Engineer: The target is the TnpV protein from Selenomonas: MTEEEILHSHFGEWGSMRRDYLRRTQPEEWARMVREGIAEQYLRDYDDVVYDQFVQMTEEACRRDGVTEELKKRDVMKWIRAYNSVLAEVREILRYEVMPPIEEASM

The starting antibody Fv, numbered sequentially along each chain, is: VH: QVQLVQSGAEVKKPGASVKVSCKASGYKFLLYPMHWVRQAPGQGLEWMGWIEPGEGKTNFAQIFQGRVTLTRDTSISTAYMDLNRLKSDDTAVYYCARGPPPFGFRSRGNMQVWGAGTTVTVSS VL: DIQMTQSPSSLSASVGDRVTITCQASQDIRKYLNWYQQQPGKAPKLLIYDASTLQTGVPSRFSGSGSGTDFTFTISSLQPEDIGTYYCQQKYSGLTFGGGTKLEIK

Backbone model:
């Protein structure tokens, strides 16, 4: 794939986020990945791995916070607010890992 | 099943170079950092460096800077460690070790899966 | 650049004993310290990461504690299969192993 094709392709929430991060913070490495033809596979694999982690963390946080089918039946609005809070929490944690601050990314 | 299979033992003379390979299987090679660690006979573990196979980025221990090169061939999921200007005290077992997936930049140093090691002997 | 000083360099203990190994960093590394076990003739194995978190599948008799510069690794009740050499490793800046502690069974 050319870089233009990669920029207009769907790599999921996490793969697309990672693509934009690498282009911004590691342009030489990104250019090499595109030149070598591995950028597409990297981004698809990246999204798969992070998405699986996102699902697992969401399920654990729901158990921790009592966001269950029982709550949904009893009070659906409370369930919606609690579930959205869980999603926001998990996304915030993972966004920081996918796009770490430059000073921490260097070790 | 995650595996790291290393190339066979090497015997070298001082001044030569050596290239050790580490073939990975059972996981998404591009996403996981690969470390190289050596152990001289009767001695402790010594970290040499890591490579991120996707980005191609590398980092080396200061004492190996300029002597070690880390590369990979993504088409065969294989990492390589090249050490040049060999000396007798480079005689060691050389391990490859895989880190965790690409979240938690400080978890990168968690060497979770190890190869069996490659013995490199440097003698005159 | 960070030096890791591990003590003792060797020890001998009986099955069922409590074993303690210490590791000291030359600077504050927060909780960014791991512990490895290397049984004779084998590659190292990660036991504990982030000072105190057990790696999946590691028996609960193994534990770690500490932060900053001083870290402790403990085997609560020594088993015959625990023979080997134990290494600490910092991951705060670069990576550095301690000198190792050789553990023998009496």
């Amino acid at each position: 794939m050319t870089e233009e094709e990669i920029l207009h392709s769907h790599f999921g929430e996490w793969g697309s986020m990672r693509r934009d991060y690498l282009r911004r913070t590691q342009p030489e490495e990104w250019a090499r990945m595109v030149r070598e033809g591995i950028a597409e596979q990297y981004l698809r694999d990246y999204d798969d791995v992070v998405y699986d982690q996102f699902v697992q963390m969401t399920e654990e946080a729901c158990r921790r916070d009592g966001v269950t089918e029982e709550l949904k039946k009893r009070d659906v609005m409370k369930w919606i607010r609690a579930y959205n809070s869980v999603l926001a929490e998990v996304r915030e944690i993972l966004r920081y890992e996918v796009m770490p601050p430059i000073e921490e990314a260097s070790m | 099943q995650v595996q790291l299979v290393q190339s066979g033992a090497e015997v070298k003379k001082p001044g030569a170079s050596v290239k050790v390979s580490c073939k990975a299987s059972g996981y998404k090679f591009l996403l996981y950092p690969m470390h190289w660690v050596r152990q001289a006979p009767g001695q402790g573990l010594e970290w040499m460096g890591w490579i991120e196979p996707g980005e191609g980025k590398t980092n080396f221990a200061q004492i190996f800077q300029g002597r070690v090169t880390l590369t990979r061939d993504t088409s065969i999921s294989t990492a390589y460690m090249d050490l040049n200007r060999l000396k007798s005290d480079d005689t060691a077992v050389y391990y490859c070790a895989r880190g965790p997936p690409p979240f938690g930049f400080r978890s990168r140093g968690n060497m979770q899966v190890w190869g069996a090691g490659t013995t490199v002997t440097v003698s005159s | 650049d960070i030096q890791m000083t591990q003590s003792p360099s060797s020890l001998s203990a009986s099955v069922g004993d409590r074993v303690t190994i210490t590791c000291q960093a030359s600077q504050d590394i927060r909780k960014y310290l791991n512990w490895y076990q290397q049984q004779p003739g084998k590659a190292p194995k990660l036991l504990i990461y982030d000072a105190s978190t057990l790696q999946t599948g590691v028996p609960s008799r193994f534990s770690g504690s500490g932060s900053g510069t001083d870290f402790t690794f403990t085997i609560s009740s020594l088993q015959p299969e625990d023979i080997g050499t134990y290494y600490c490793q910092q991951k705060y800046s670069g990576l550095t192993f301690g000198g190792g502690t050789k553990l023998e069974i009496k």

Analyst: All structures and binding effects here are computed, and none is measured.

Engineer: What happens with heavy Lys28→Tyr and Leu31→Val, both in CDR-H1?

Analyst: The pair is predicted to be severely damaging. In the starting design, heavy Lys28 forms a salt bridge with target Asp45, and heavy Leu31 rests against target Tyr42, Asp45, Tyr46 and Val49. Tyrosine cannot supply that positive charge, but the mutant has no reliable pose, so the cause is uncertain.

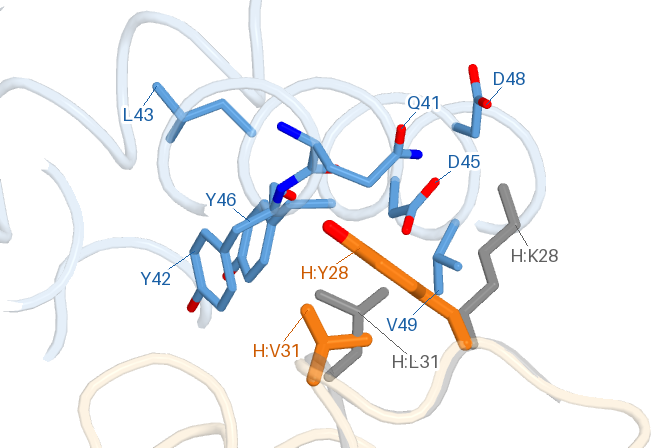
Heavy Lys28→Tyr and Leu31→Val overlaid on the earlier pose near target Tyr42, Asp45 and Val49, with old side chains gray, new ones orange and target residues blue. Here and below, any dashes link polar atoms that lie close in one sampled model; the description keeps to bonds found in a majority of the models.

Engineer: And heavy Pro101→Leu in CDR-H3 with light Leu95→Gly in CDR-L3?

Analyst: Predicted binding hardly changes, so the baseline stays. Heavy Pro101 only grazes target Val49, and leucine merely brushes Val49 and Gln53. Neither residue at light 95 makes a lasting contact.

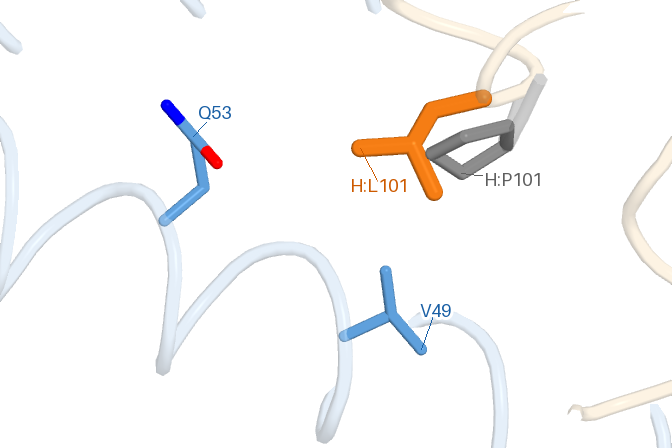
Heavy Pro101→Leu with target Val49 and Gln53.

Engineer: What about heavy Pro101→Leu with heavy Glu52→Gln in CDR-H2?

Analyst: The calculation favors this mutant, which becomes the baseline. Heavy Leu101 now settles against target Tyr46 and Val49, a suitable surface for a hydrophobic side chain. Heavy Gln52 lightly touches target Tyr42, where glutamate had no stable contact. Leucine brought no gain in the previous pairing, so removing the charge at 52 may matter, alone or in combination.

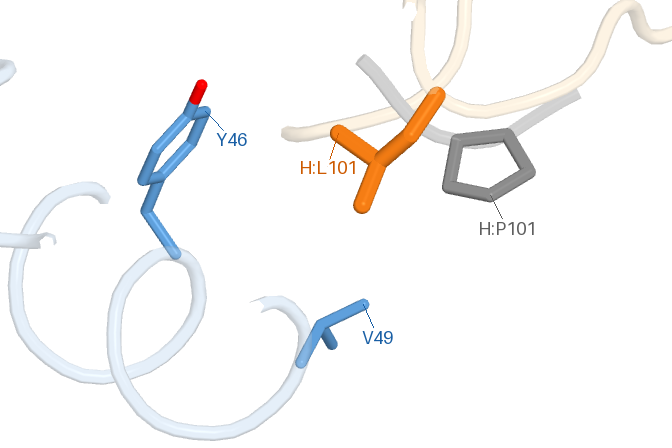
Heavy Pro101→Leu with target Tyr46 and Val49.

Engineer: How do heavy Leu31→Val and Phe105→Ile fare?

Analyst: Predicted binding is stronger, and both enter the baseline. Heavy Val31 keeps leucine's partners, and heavy Ile105 lies against target Glu104 as phenylalanine did. Elsewhere, heavy Lys28 and Tyr32 reach target Val49, and heavy Lys57 hydrogen-bonds to the backbone of target Ala105. The smaller side chains may let the loops sit closer. This also points to Tyr28 as the first mutant's problem, though the background differs.

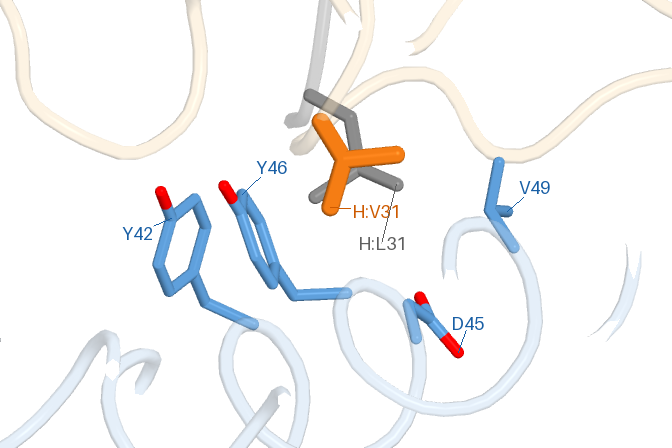
Heavy Leu31→Val with target Tyr42, Asp45, Tyr46 and Val49.

Engineer: What does heavy Pro102→Gly do alongside light Lys31→Asn in CDR-L1?

Analyst: They are predicted to be tolerated, without displacing the baseline. Glycine gives up proline's packing against target Leu94 and Glu97, while heavy Trp50 and Ile105 pick up target Met107, perhaps compensating. Light 31 has no persistent contact either way.

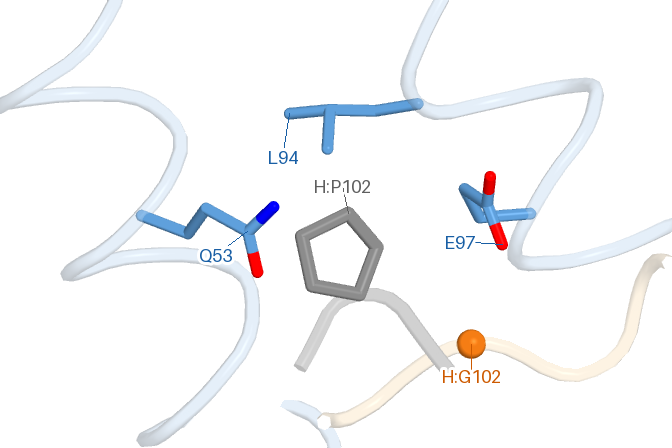
Heavy Pro102→Gly with target Gln53, Leu94 and Glu97.

Engineer: Take heavy Gly54→Tyr in CDR-H2 with heavy Arg106→Lys in CDR-H3.

Analyst: That mutant is disfavored by the calculation. Heavy Gly54 skims target Met33, Ile38 and Tyr42, whereas tyrosine presses against Leu22, Met33 and Tyr42. But neighboring heavy Glu55 loses its salt bridge with target Arg18 and its hydrogen bond to Tyr42, ending up near the like-charged target Glu29. Heavy 106 stays uninvolved, so the ring is the likelier cause.

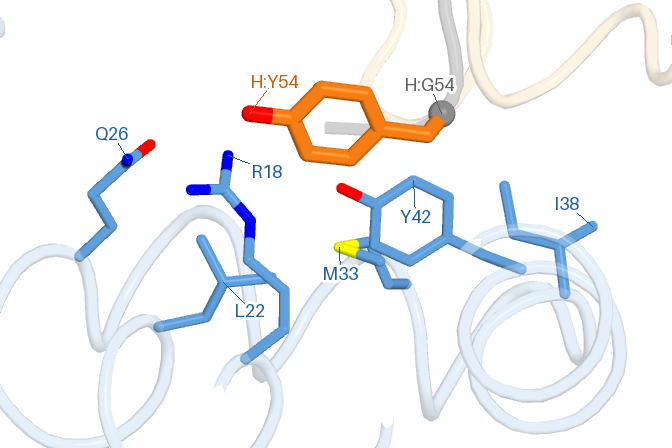
Heavy Gly54→Tyr with target Arg18, Leu22, Met33 and Tyr42.

Engineer: And heavy Lys57→Asn with Gly104→His?

Analyst: The calculation is essentially indifferent, and neither is kept. Heavy Asn57 trades lysine's hold on target Ala105 and Ser106 for glancing contact with Gln26 and Glu29, so that hold seems dispensable. Heavy His104 retains glycine's hydrogen bond to target Glu97, which uses the binder's backbone and needs no side chain.

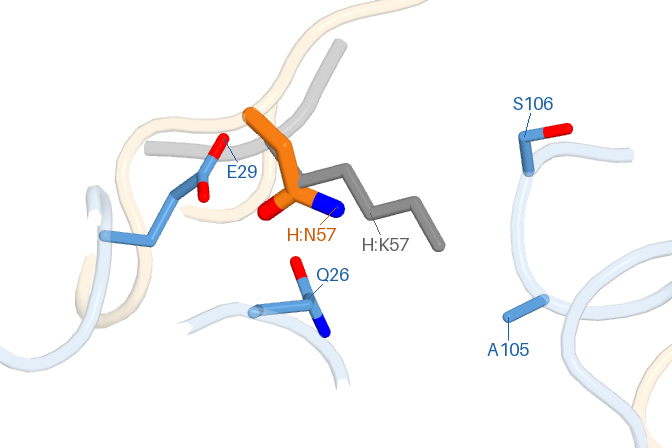
Heavy Lys57→Asn with target Gln26, Glu29, Ala105 and Ser106.

Engineer: What comes of heavy Gln52→Tyr with Gly54→Pro?

Analyst: Binding is predicted to be weaker. Heavy Tyr52 gains packing and a hydrogen bond with target Tyr42, and heavy Pro54 meets Met33 and Tyr42. However, heavy Glu55 again loses target Arg18 and Leu22, along with its backbone hydrogen bond to target Arg32. Glycine may allow a loop shape that positions Glu55.

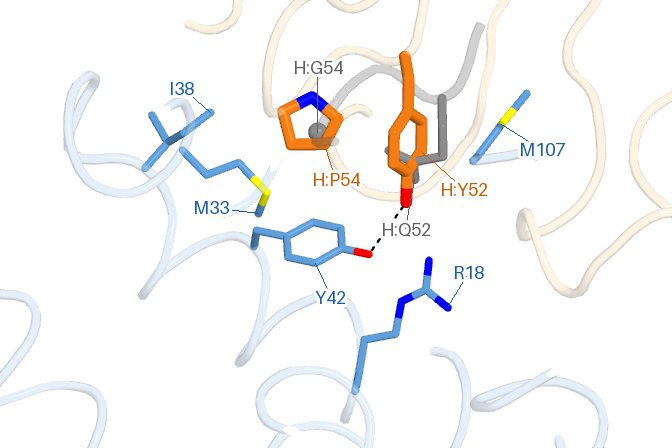
Heavy Gln52→Tyr and Gly54→Pro with target Arg18, Met33 and Tyr42.

Engineer: Suppose heavy Gly54→Phe comes with heavy Gly104→Phe.

Analyst: The combination is predicted to be damaging. Heavy Phe54 lodges among target Leu22, Trp30, Met33, Ile38, Ala39 and Tyr42, and heavy Phe104 adds packing against target Gln53 and Glu97. Yet heavy Glu55 once more parts from target Arg18 and Leu22. Filling this hydrophobic patch apparently does not repay that loss, although Phe104 could share the blame.

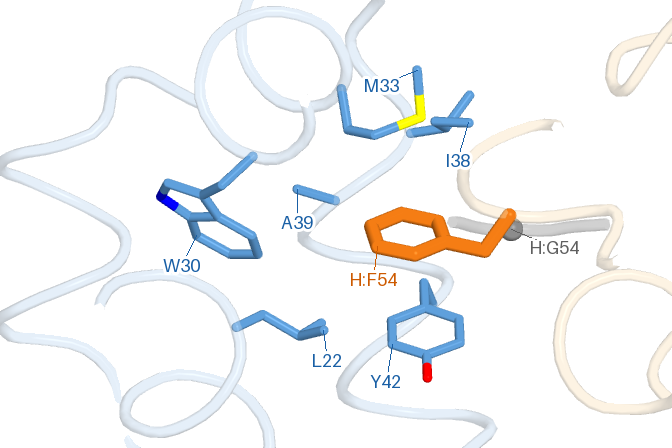
Heavy Gly54→Phe with target Leu22, Trp30, Met33, Ile38 and Tyr42.

Engineer: How about heavy Ser107→Arg with light Gly94→Tyr?

Analyst: Both together are predicted to be tolerated, leaving the baseline in place. Heavy Ser107 only brushes target Glu97, and arginine finds no steady partner despite the acidic residues nearby. Light 94 engages the target neither before nor after.

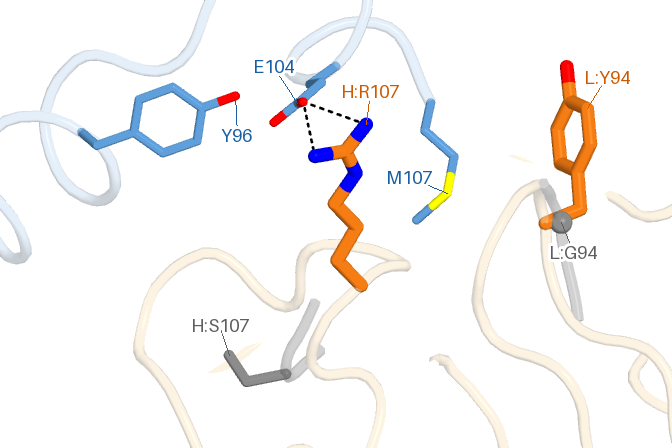
Heavy Ser107→Arg and light Gly94→Tyr near target Tyr96, Glu104 and Met107, with the old binder overlaid on the new pose.

Engineer: And heavy Pro102→Val with light Ser93→Val?

Analyst: Predicted binding stays about level, so the baseline stands. Heavy Val102 keeps proline's contact with target Glu97 but not Leu94. Light Val93 turns serine's faint touch on target Met107 into nonpolar packing, with no net benefit.

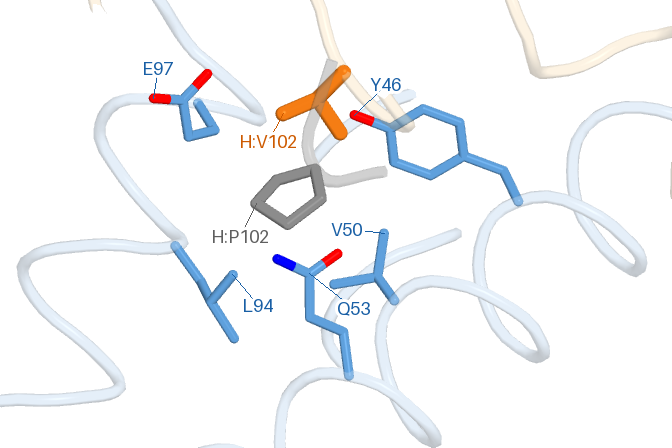
Heavy Pro102→Val with target Gln53, Leu94 and Glu97.

Engineer: What follows from heavy Ile105→Val with Ser107→Arg?

Analyst: The calculation shows no real preference, and neither carries forward. Heavy Val105 lies against target Glu104, as isoleucine does, and also Ala105, so either branched side chain seems to fit. Heavy Arg107 again finds no partner.

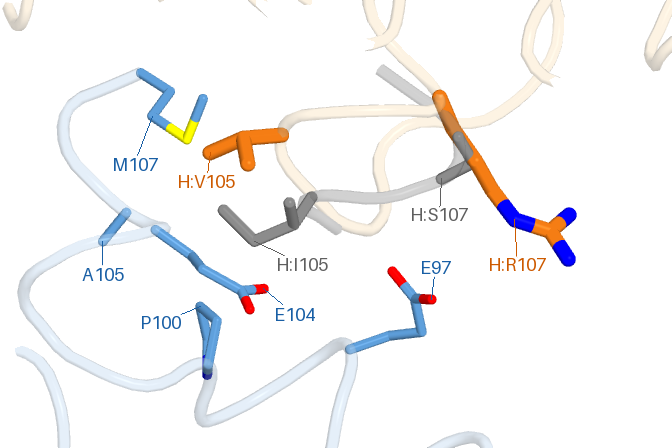
Heavy Ile105→Val and Ser107→Arg with target Glu97, Glu104 and Ala105.

Engineer: What about heavy Leu30→Glu with Gly104→Gln?

Analyst: Predicted binding is much weaker. In the baseline, heavy Leu30 leans on target Gln41 and Tyr42, and the backbone of heavy Gly104 bonds to target Glu97. The mutant yields no dependable pose. Since histidine is tolerated at 104, the likelier problem is swapping leucine's hydrophobic contact for a negative charge near target Asp45.

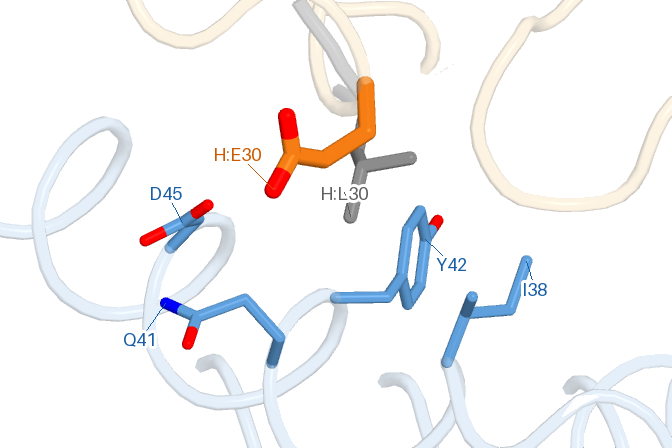
Heavy Leu30→Glu overlaid on the earlier pose, with target Ile38, Gln41, Tyr42 and Asp45.

Engineer: And heavy Pro102→Ser with Gly104→Ser?

Analyst: These substitutions are predicted to be advantageous and join the baseline. Where proline only packed, heavy Ser102 hydrogen-bonds to both the side chain and backbone of target Glu97. Heavy Ser104 also bonds to Glu97 and adds contact with target Tyr96. Small hydroxyl donors suit a carboxylate, which plausibly explains the gain, though the two serines' shares cannot be separated.

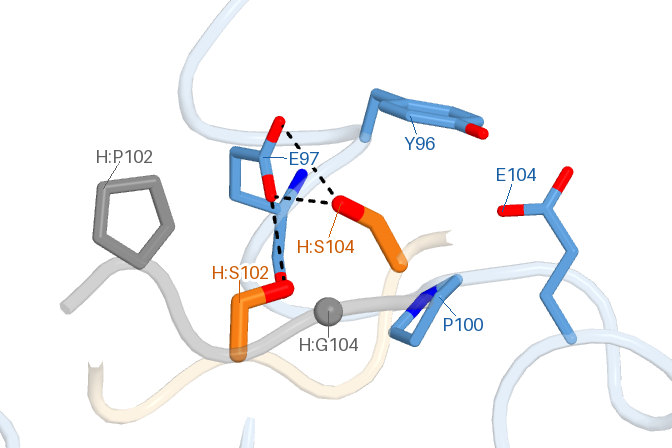
Heavy Pro102→Ser and Gly104→Ser with target Tyr96 and Glu97, the old binder overlaid on the new pose.

Engineer: What do heavy Val31→Leu and Arg108→Thr do?

Analyst: The calculation strongly disfavors them. Heavy Leu31 keeps valine's partners and adds target Val49, but heavy Lys28 and Tyr32 lose that residue. Heavy Thr108 still touches target Met107, yet lacks arginine's hydrogen bond to the backbone of target Glu104, probably being too short. Either substitution, or both, could be responsible.

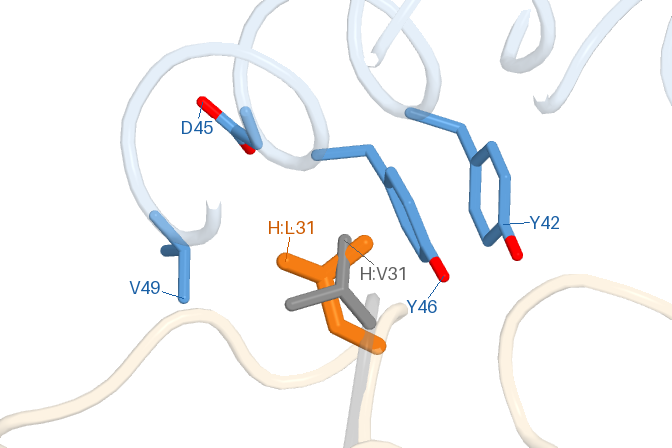
Heavy Val31→Leu with target Tyr42, Asp45, Tyr46 and Val49.

Engineer: And heavy Gly54→Pro with Ser102→Arg?

Analyst: This pair is predicted to be damaging. Heavy Arg102 replaces serine's hydrogen bonds with a salt bridge to target Glu97 and packs against Tyr96. Heavy Pro54 contacts target Met33 and Tyr42, but heavy Glu55 loses Arg18 and Leu22, as in every mutant replacing Gly54. That pattern implicates proline without clearing arginine.

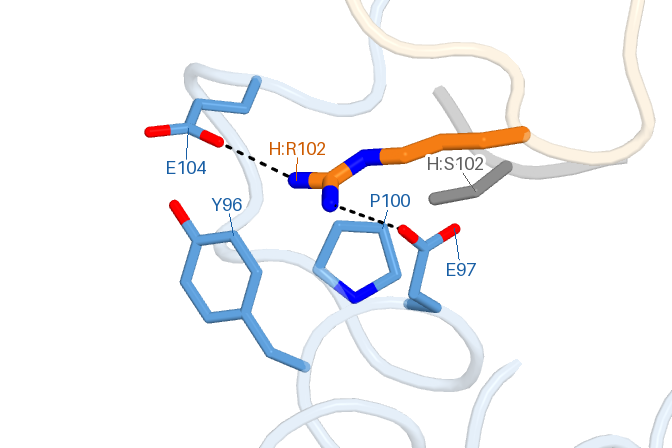
Heavy Ser102→Arg with target Tyr96, Glu97, Pro100 and Glu104.

Engineer: Which design comes out best overall?

Analyst: The one with heavy Leu31→Val, Glu52→Gln, Pro101→Leu, Pro102→Ser, Gly104→Ser and Phe105→Ile, and an unchanged light chain. Its predicted binding is far stronger than the starting design's, and its interface is modelled with confidence.

Its sequence is: VH: QVQLVQSGAEVKKPGASVKVSCKASGYKFLVYPMHWVRQAPGQGLEWMGWIQPGEGKTNFAQIFQGRVTLTRDTSISTAYMDLNRLKSDDTAVYYCARGPLSFSIRSRGNMQVWGAGTTVTVSS VL: DIQMTQSPSSLSASVGDRVTITCQASQDIRKYLNWYQQQPGKAPKLLIYDASTLQTGVPSRFSGSGSGTDFTFTISSLQPEDIGTYYCQQKYSGLTFGGGTKLEIK

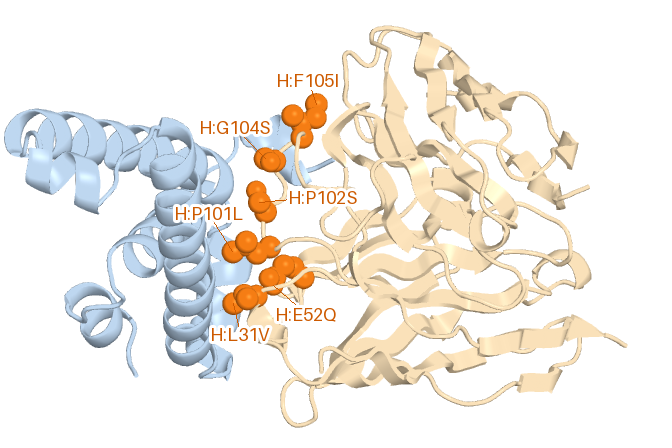
The final complex, with the target pale blue, the binder pale orange and side chains that differ from the start as orange spheres.

Engineer: So what does this target want from a binder?

Analyst: The predictions favor an interface carried mostly by the heavy chain. Along the target helix bearing Tyr42, Tyr46 and Val49, they favor aliphatic side chains at heavy Leu30, Val31 and Leu101, with heavy Lys28 countering target Asp45. Heavy Glu55 pairs with target Arg18, apparently helped by glycine at heavy 54 and perhaps a neutral glutamine at 52.

Around target Glu97, they favor small hydrogen-bond donors at heavy 102 and 104. Target Glu104 suits isoleucine or valine at heavy 105, with heavy Arg108 reaching its backbone. The light-chain substitutions tried appear to matter little.

Because substitutions come in pairs, the cautions are inferences: avoid an acid at heavy 30, losing heavy Lys28 or Arg108, and bulk or proline at heavy 54, where added packing repeatedly comes with loss of the neighboring salt bridge.